# A nanobody against a Burkholderia MafI family immunity protein

The starting nanobody covered a largely helical surface of its target, a MafI family immunity protein from Burkholderia. Nonpolar side chains made up much of this surface, alongside charged residues and a loop bearing a tyrosine.

Target sequence: MEDLERLRVLGEGFDGRLSENEIKFALGYIDFNEAPLALDALCNYICEHDVGVSMDEYGEIILLNGNFGYPLGRKIISYLKNLISSDQ

Starting nanobody: EVQLVESGGGLVQAGGSLRLFCAASGFDLSNYWLAWLRQAPGKRREWVALIDDDDDTNYAKSVKDRFTISRDNAKNTVSLQMNSLKPEDTAIYFCAKLGDKFFPSGISWGQGTQVTVSS

The two are predicted to dock like this:
Amino acid sequence: MEDLERLRVLGEGFDGRLSENEIKFALGYIDFNEAPLALDALCNYICEHDVGVSMDEYGEIILLNGNFGYPLGRKIISYLKNLISSDQ
Amino acid sequence: EVQLVESGGGLVQAGGSLRLFCAASGFDLSNYWLAWLRQAPGKRREWVALIDDDDDTNYAKSVKDRFTISRDNAKNTVSLQMNSLKPEDTAIYFCAKLGDKFFPSGISWGQGTQVTVSS
Repeated sequence: MEDLERLRVLGEGFDGRLSENEIKFALGYIDFNEAPLALDALCNYICEHDVGVSMDEYGEIILLNGNFGYPLGRKIISYLKNLISSDQ
Repeated sequence: EVQLVESGGGLVQAGGSLRLFCAASGFDLSNYWLAWLRQAPGKRREWVALIDDDDDTNYAKSVKDRFTISRDNAKNTVSLQMNSLKPEDTAIYFCAKLGDKFFPSGISWGQGTQVTVSS
């Protein structure tokens, strides 16, 4: 329960950086008991659009990845690291 | 067995400096991403600094230009130099090992070391 709420808060925090439809689509997987897919979809949108992320957002992604059994692989994790904004 | 042991914490006055150390055993830290995190009382654990396997670094905005993460591969240690300390930096500081670029894996954490900054 706590991890699902953390994932929702994380995804909703990208409002203005990702479209409403992208956030809704990704987080919709939570309602189907597919939280790992929700995290994966969210992070693929972040990477596809080269969206800047904060250090705190990146850390939250890393923690959730572990809690959900590592749906994100090395390629996405490394790509996300390069999106950490120094102005965060 | 993979172990991370933090040390160097203590009580320090605002404006002071402290250097934290993290000793790694059971693995060669040179191939891994390493991080420092912290957790203040009643708050969520937050990321402080990250160093990748190419020594490229990232910092939280609240500590940028005051803290420096570094790695000593010969001693198998990672350290955090903390300057211009503020009471807001009071927290338990944790060292973390992240997966490398070839083998994404989970996070390994140390026990933490307490840093207390008095005003």

Residues are numbered sequentially along each chain, not by an antibody scheme. All structures and outcomes here were computed predictions, not experimental measurements.

At the start, binder Trp47 lay against target Met55 and Gly59, while binder Ile107 covered target Ile62 and Leu63. Target Lys81 met the binder's CDR1 and CDR2 loops, and target Tyr70 and Arg74 met CDR3.

## 1. G99P and K101E

Predicted binding by the G99P/K101E design trailed that of the starting nanobody. In CDR3, Gly99 had made no steady contact, while Lys101 had rested on target Arg74 and formed a backbone hydrogen bond to it. The design could not be placed reliably, leaving the cause unclear.

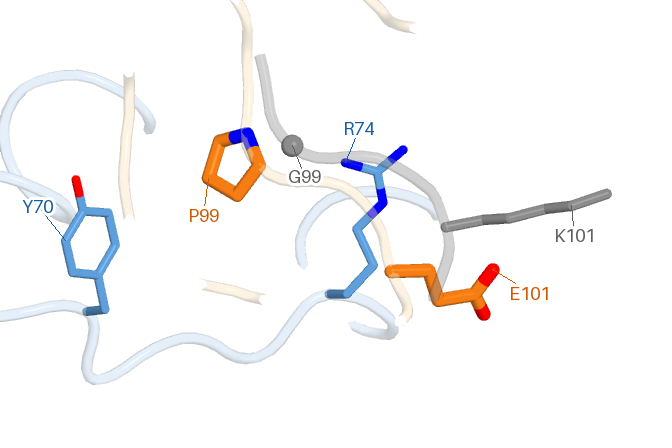
K101E and G99P near target Tyr70 and Arg74, with old side chains gray, new ones orange and target residues blue. These views use one predicted model apiece and draw its polar contacts as dashes; the text follows the consensus of the predictions, so the two can differ.

## 2. K101E and I107Q

Checked in silico, K101E with I107Q looked like a downgrade from the start. Both CDR3 positions had touched the target, Lys101 at target Arg74 and Ile107 at target Ile62 and Leu63. No dependable pose emerged, but a polar glutamine may have suited that nonpolar pair poorly.

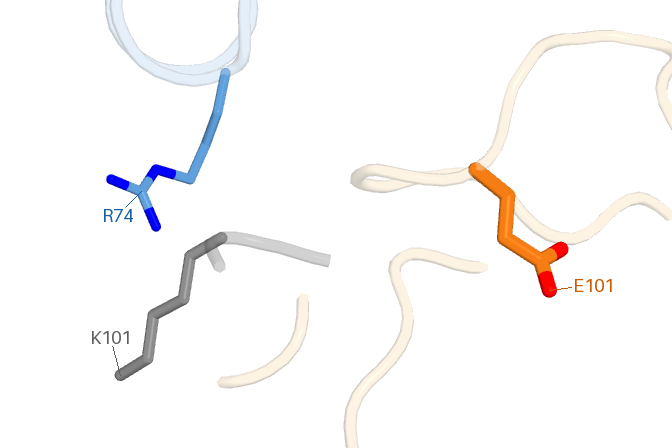
K101E beside target Arg74, with the variant laid onto the earlier pose.

## 3. W33E and I107Q

W33E and I107Q in the binder were predicted to weaken binding relative to the start. Trp33 in CDR1 had spread across target Tyr58, Ile77, Ser78 and Lys81. Replacing both it and binder Ile107 with polar residues probably sacrificed nonpolar packing, although the new arrangement was uncertain.

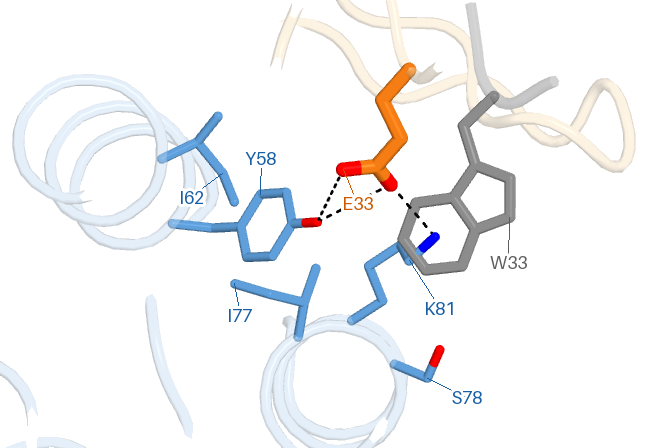
W33E among target Tyr58, Ile62, Ile77, Ser78 and Lys81.

## 4. P104D and G106I

In terms of predicted binding, P104D with G106I was a step backward from the start. In CDR3, Pro104 had lacked a steady contact, and the Gly106 backbone had hydrogen-bonded to target Tyr70. Proline restricts a backbone and glycine frees it, so replacing both may have reshaped the loop, but there was no reliable pose to confirm this.

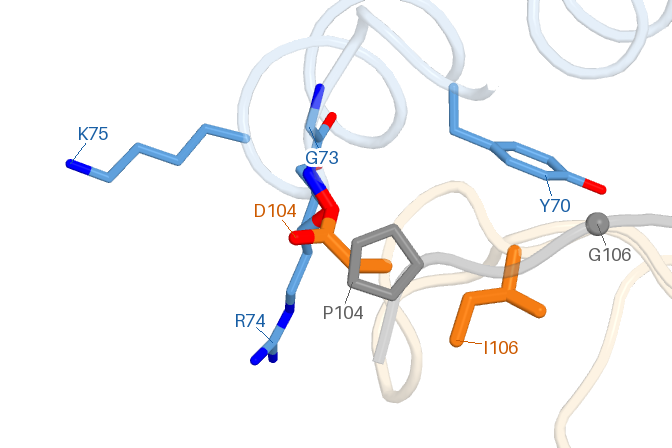
P104D and G106I near target Tyr70, Gly73, Arg74 and Lys75.

## 5. W33T and L98W

Modelled binding with W33T and L98W fell short of the starting nanobody's. Threonine removed the broad CDR1 ring that had lain on target Tyr58 and Ile77, while tryptophan added bulk where CDR3 Leu98 had only grazed target Ile62. The complex was uncertain, and either substitution could have been responsible.

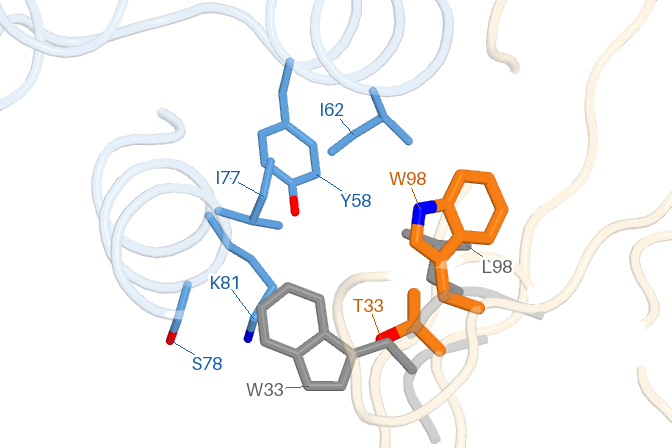
W33T and L98W with target Tyr58, Ile62, Ile77 and Lys81.

## 6. D52Y and G106K

On computation, D52Y with G106K looked like a severe downgrade from the start. Asp52 in CDR2 had formed a salt bridge with target Lys81, which neutral tyrosine could not replace. Lysine also put a long, charged side chain on the CDR3 position that had bonded to target Tyr70. No convincing pose remained.

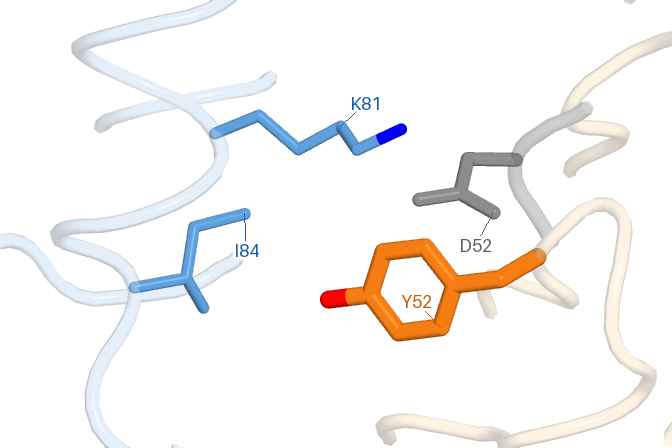
D52Y beside target Lys81 and Ile84.

## 7. N58F

N58F in the binder's CDR2 greatly strengthened predicted binding and was carried forward as the best design so far. Asparagine had hydrogen-bonded to target Lys81 and touched target Ile84. Phenylalanine gave up that bond but settled against target Met55, Tyr58, Lys81 and Ile84, suggesting that this site rewarded nonpolar burial more than a polar link.

The pose also shifted. Binder Trp47 reached target Leu63, and binder Arg45 gained a backbone hydrogen bond to target Arg6. Binder Trp33 traded target Ser78 and Lys81 for Ile62, and binder Leu50 also left that lysine.

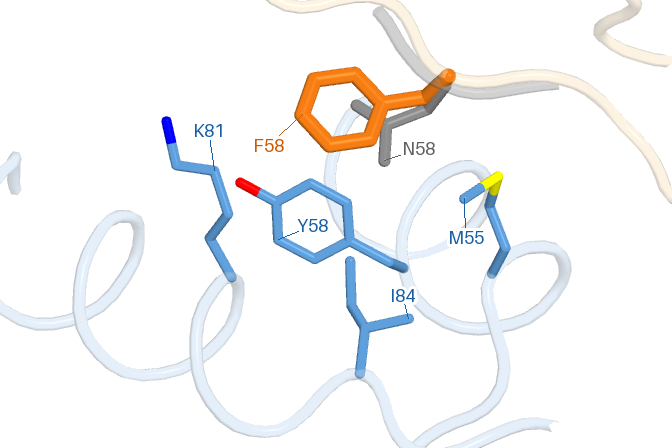
N58F among target Met55, Tyr58, Lys81 and Ile84, with the old binder laid onto the new pose.

## 8. L50D and G106H

For expected binding, L50D with G106H was a long step back from the N58F design. Leu50 in CDR2 had rested on target Ile62, where burying a charged aspartate would probably be costly. Histidine may also have disturbed the backbone bond from binder Gly106 to target Tyr70. The design had no trustworthy placement.

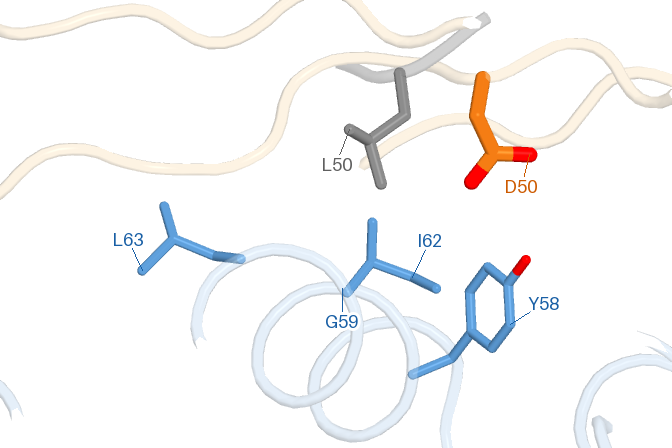
L50D near target Tyr58, Gly59, Ile62 and Leu63.

## 9. D56N and G99N

Predicted binding by the D56N/G99N design lagged far behind the best design so far. Binder Asp56 in CDR2 had formed a salt bridge with target Lys81, and binder Gly99 a backbone hydrogen bond with target Tyr70. D56N preserved size but removed charge, a plausible cost, although the paired substitutions and unresolved pose left this unproven.

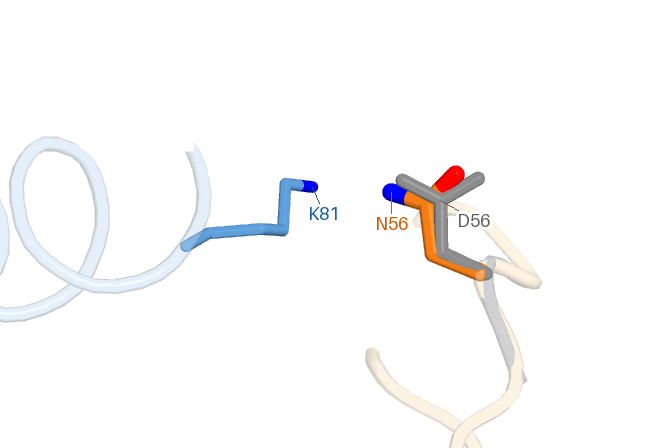
D56N beside target Lys81, with the variant overlaid on the earlier pose.

## 10. G99P and D100N

Assessed in silico, G99P with D100N appeared much weaker than the N58F design. Proline constrained the CDR3 backbone where Gly99 had bonded to target Tyr70, and asparagine removed the charge that had paired binder Asp100 with target Arg74. Either could have mattered, and no reliable complex was obtained.

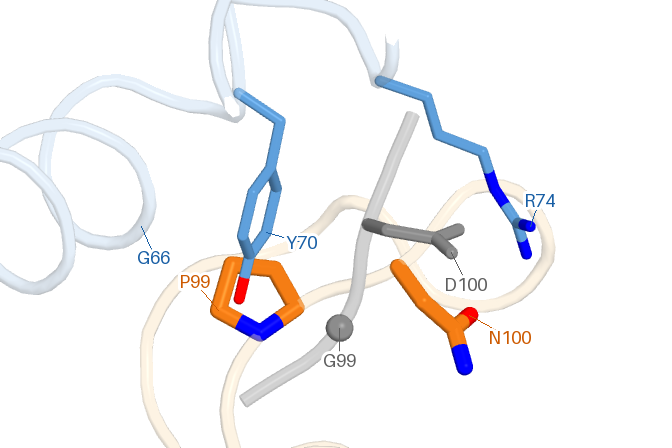
G99P and D100N near target Gly66, Tyr70 and Arg74, with the variant laid onto the earlier pose.

## 11. W33T, D100N, K101E and F102E

Together, W33T, D100N, K101E and F102E strengthened predicted binding over the N58F design, and all four were kept. In CDR3, Lys101 had only brushed target Tyr70, Pro71 and Gly73, whereas Glu101 hydrogen-bonded to the backbone of target Arg74. Elsewhere, binder Asp54 gained a salt bridge to target Lys81, and binder Leu98 settled on target Ile62.

There were losses too. Binder Thr33 gave up the packing on target Tyr58, Ile62 and Ile77, and binder Glu102 that on target Arg74. Binder Asn100 lacked the old salt bridge and merely grazed target Tyr70, which also lost its bond to binder Gly106. A more negative CDR3 may have suited this basic region, but no single substitution could be credited.

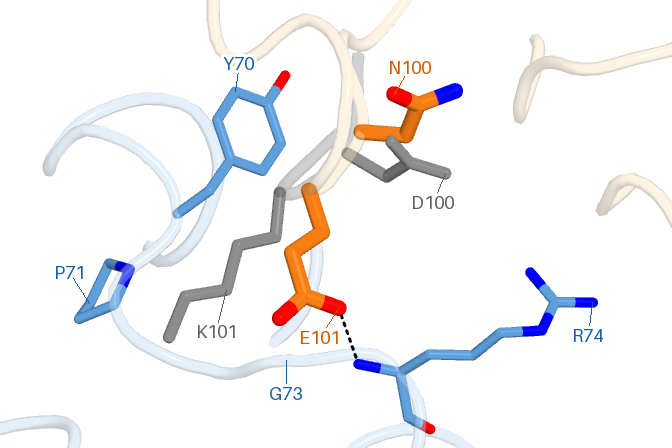
K101E and D100N with target Tyr70, Pro71, Gly73 and Arg74.

## 12. G99W and I107Q

In modelled binding, G99W with I107Q was a major setback from design 11. Binder Trp99 lay on target Arg74 and Ile77 in place of glycine's bond to target Tyr70, and binder Gln107 lost isoleucine's contact with target Gly66. The pose moved, separating binder Phe58 from target Tyr58 and binder Trp47 from target Leu63. New contacts, including a salt bridge from binder Arg44 to target Glu60, apparently did not compensate.

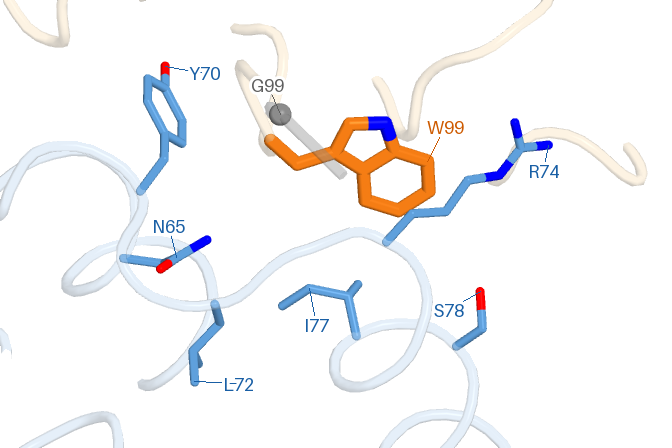
G99W near target Tyr70, Arg74 and Ile77, with the old binder laid onto the new pose.

## 13. S105P and I107L

Computed binding with S105P and I107L trailed that of design 11. In CDR3, position 105 exchanged a glancing contact with target Tyr70 for one with target Gly66, while Leu107 leaned on target Leu63 instead of Gly66. Framework Trp47 lost target Met55, hinting that modest shape changes could spread across the interface.

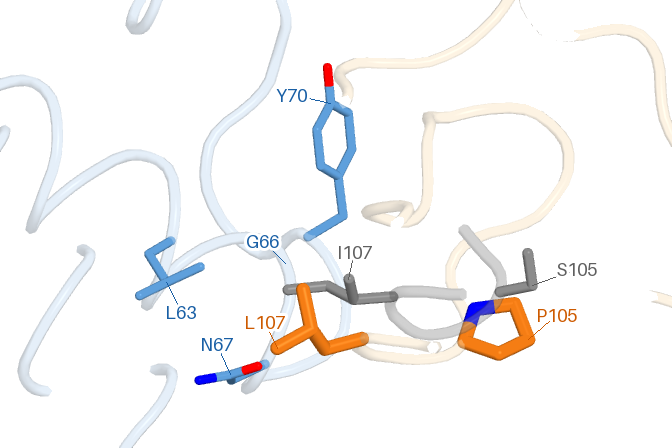
I107L and S105P with target Leu63, Gly66, Asn67 and Tyr70.

## 14. D54G, L98M, N100F and S105W

Checked computationally, D54G, L98M, N100F and S105W looked like a downgrade from design 11. In CDR3, Met98 stayed on target Ile62, Phe100 reached target Arg74, and Trp105 found no steady partner. Gly54 in CDR2 lost the salt bridge to target Lys81, binder Glu101 lost its hydrogen bond, and binder Pro104 left target Tyr70. These losses may have outweighed the new packing and a restored bond from binder Gly106 to that tyrosine.

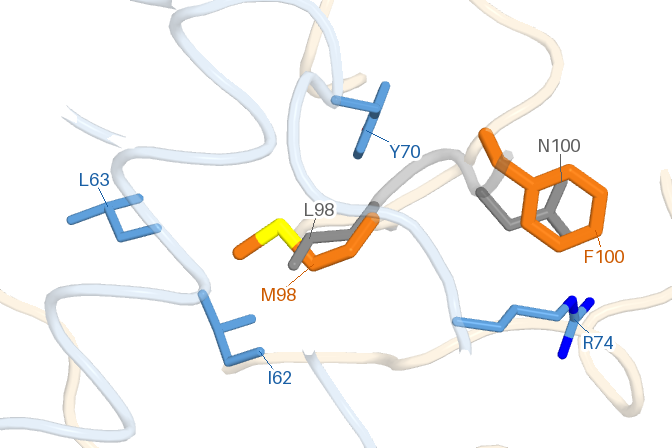
L98M and N100F near target Ile62, Leu63, Tyr70 and Arg74.

## 15. D28T and G99P

D28T and G99P in the binder improved predicted binding over design 11, and both were carried forward. Position 28 in CDR1 made no steady contact before or after. Pro99 in CDR3 replaced glycine's backbone bond with packing against target Gly66 and Tyr70, making it the likelier contributor, though it was not isolated. G99P had also appeared in the weaker designs 1 and 10, so its value probably depended on the surrounding sequence.

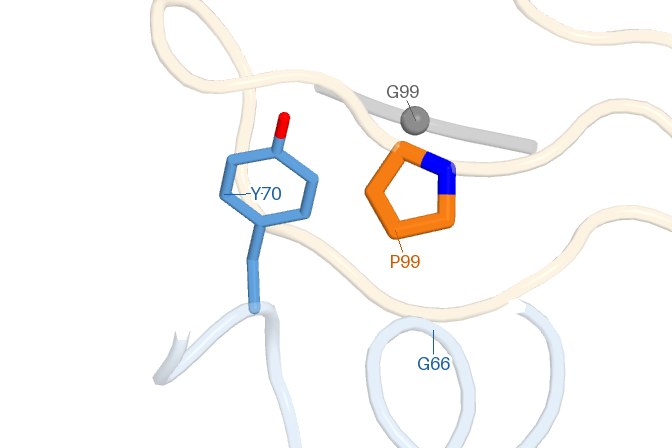
G99P beside target Gly66 and Tyr70.

## 16. P99L and I107L

In terms of predicted binding, P99L with I107L was a large step backward from design 15. Binder Leu99 touched target Tyr70 and bonded to it through the backbone, while binder Leu107 moved to target Leu63 and Asn67. Neither still covered target Gly66, and binder Glu101 shifted its packing from target Tyr70 to Arg74. Losing proline's rigidity and the close fit over the glycine may have explained the drop.

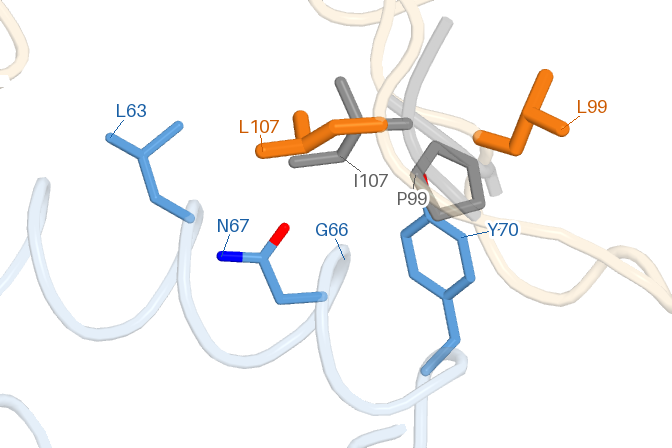
I107L and P99L with target Leu63, Gly66, Asn67 and Tyr70.

## 17. I107Q

Expected binding by the I107Q design fell below that of design 15. Binder Ile107 had sat against target Gly66, whereas glutamine only skimmed target Gly66 and Asn67, and binder Pro99 lost its packing on target Tyr70. This lone substitution suggested that compact, branched isoleucine fitted the helix surface better than a flexible amide did.

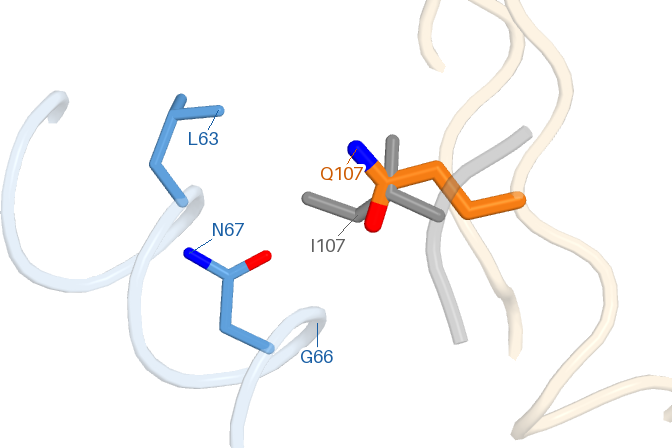
I107Q near target Leu63, Gly66 and Asn67.

## 18. D53R, D54T, D56A and S105K

In silico, D53R, D54T, D56A and S105K looked like a steep downgrade from design 15. In CDR2, Asp53 had paired with target Arg74, Asp56 with target Lys81, and Asp54 with both, while CDR3 Ser105 had just brushed target Gly66. Removing three acids and adding two bases plausibly turned attraction into repulsion, although no dependable pose was available to show it.

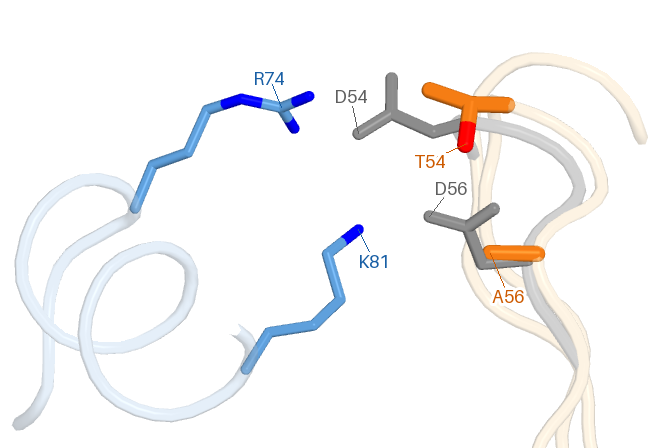
D54T and D56A near target Arg74 and Lys81, with the variant overlaid on the earlier pose.

## The final design and the target's preferences

Design 15 was the best overall, with a confidently modelled interface and far better predicted binding than the start. It carried D28T, W33T, N58F, G99P, D100N, K101E and F102E.

Final nanobody: EVQLVESGGGLVQAGGSLRLFCAASGFTLSNYTLAWLRQAPGKRREWVALIDDDDDTFYAKSVKDRFTISRDNAKNTVSLQMNSLKPEDTAIYFCAKLPNEEFPSGISWGQGTQVTVSS

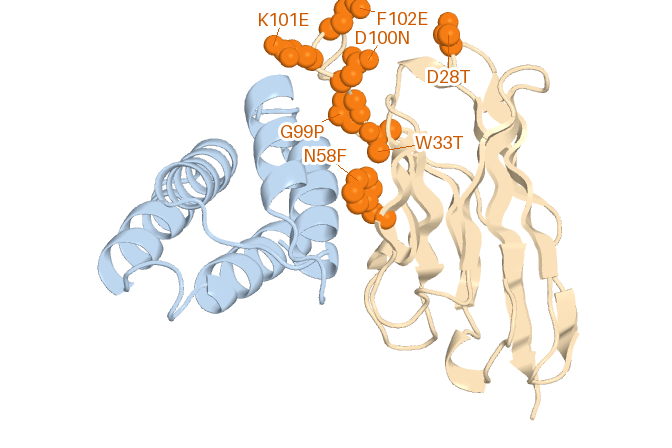
The whole final complex, with the target pale blue, the binder pale orange and side chains that differ from the start as orange spheres.

The predictions favored nonpolar cover for the target's helical surface. The clearest case was an aromatic ring at binder position 58, against target Met55, Tyr58, Lys81 and Ile84. Binder Leu37, Trp47, Leu50 and Leu98 extended that cover over target Ile62 and Leu63. At target Gly66 and Tyr70, the favored fit used binder Pro99 and Ile107, in a loop where Glu101 bonded to the backbone of target Arg74. Acids at binder positions 52, 53, 54 and 56 complemented target Arg74 and Lys81.

The predictions disfavored glutamine at binder position 107. On the weaker evidence of combined substitutions, they also argued against removing the CDR2 acids, charging binder position 50, replacing binder Gly106, or placing leucine at binder position 107 or bulky side chains at 99.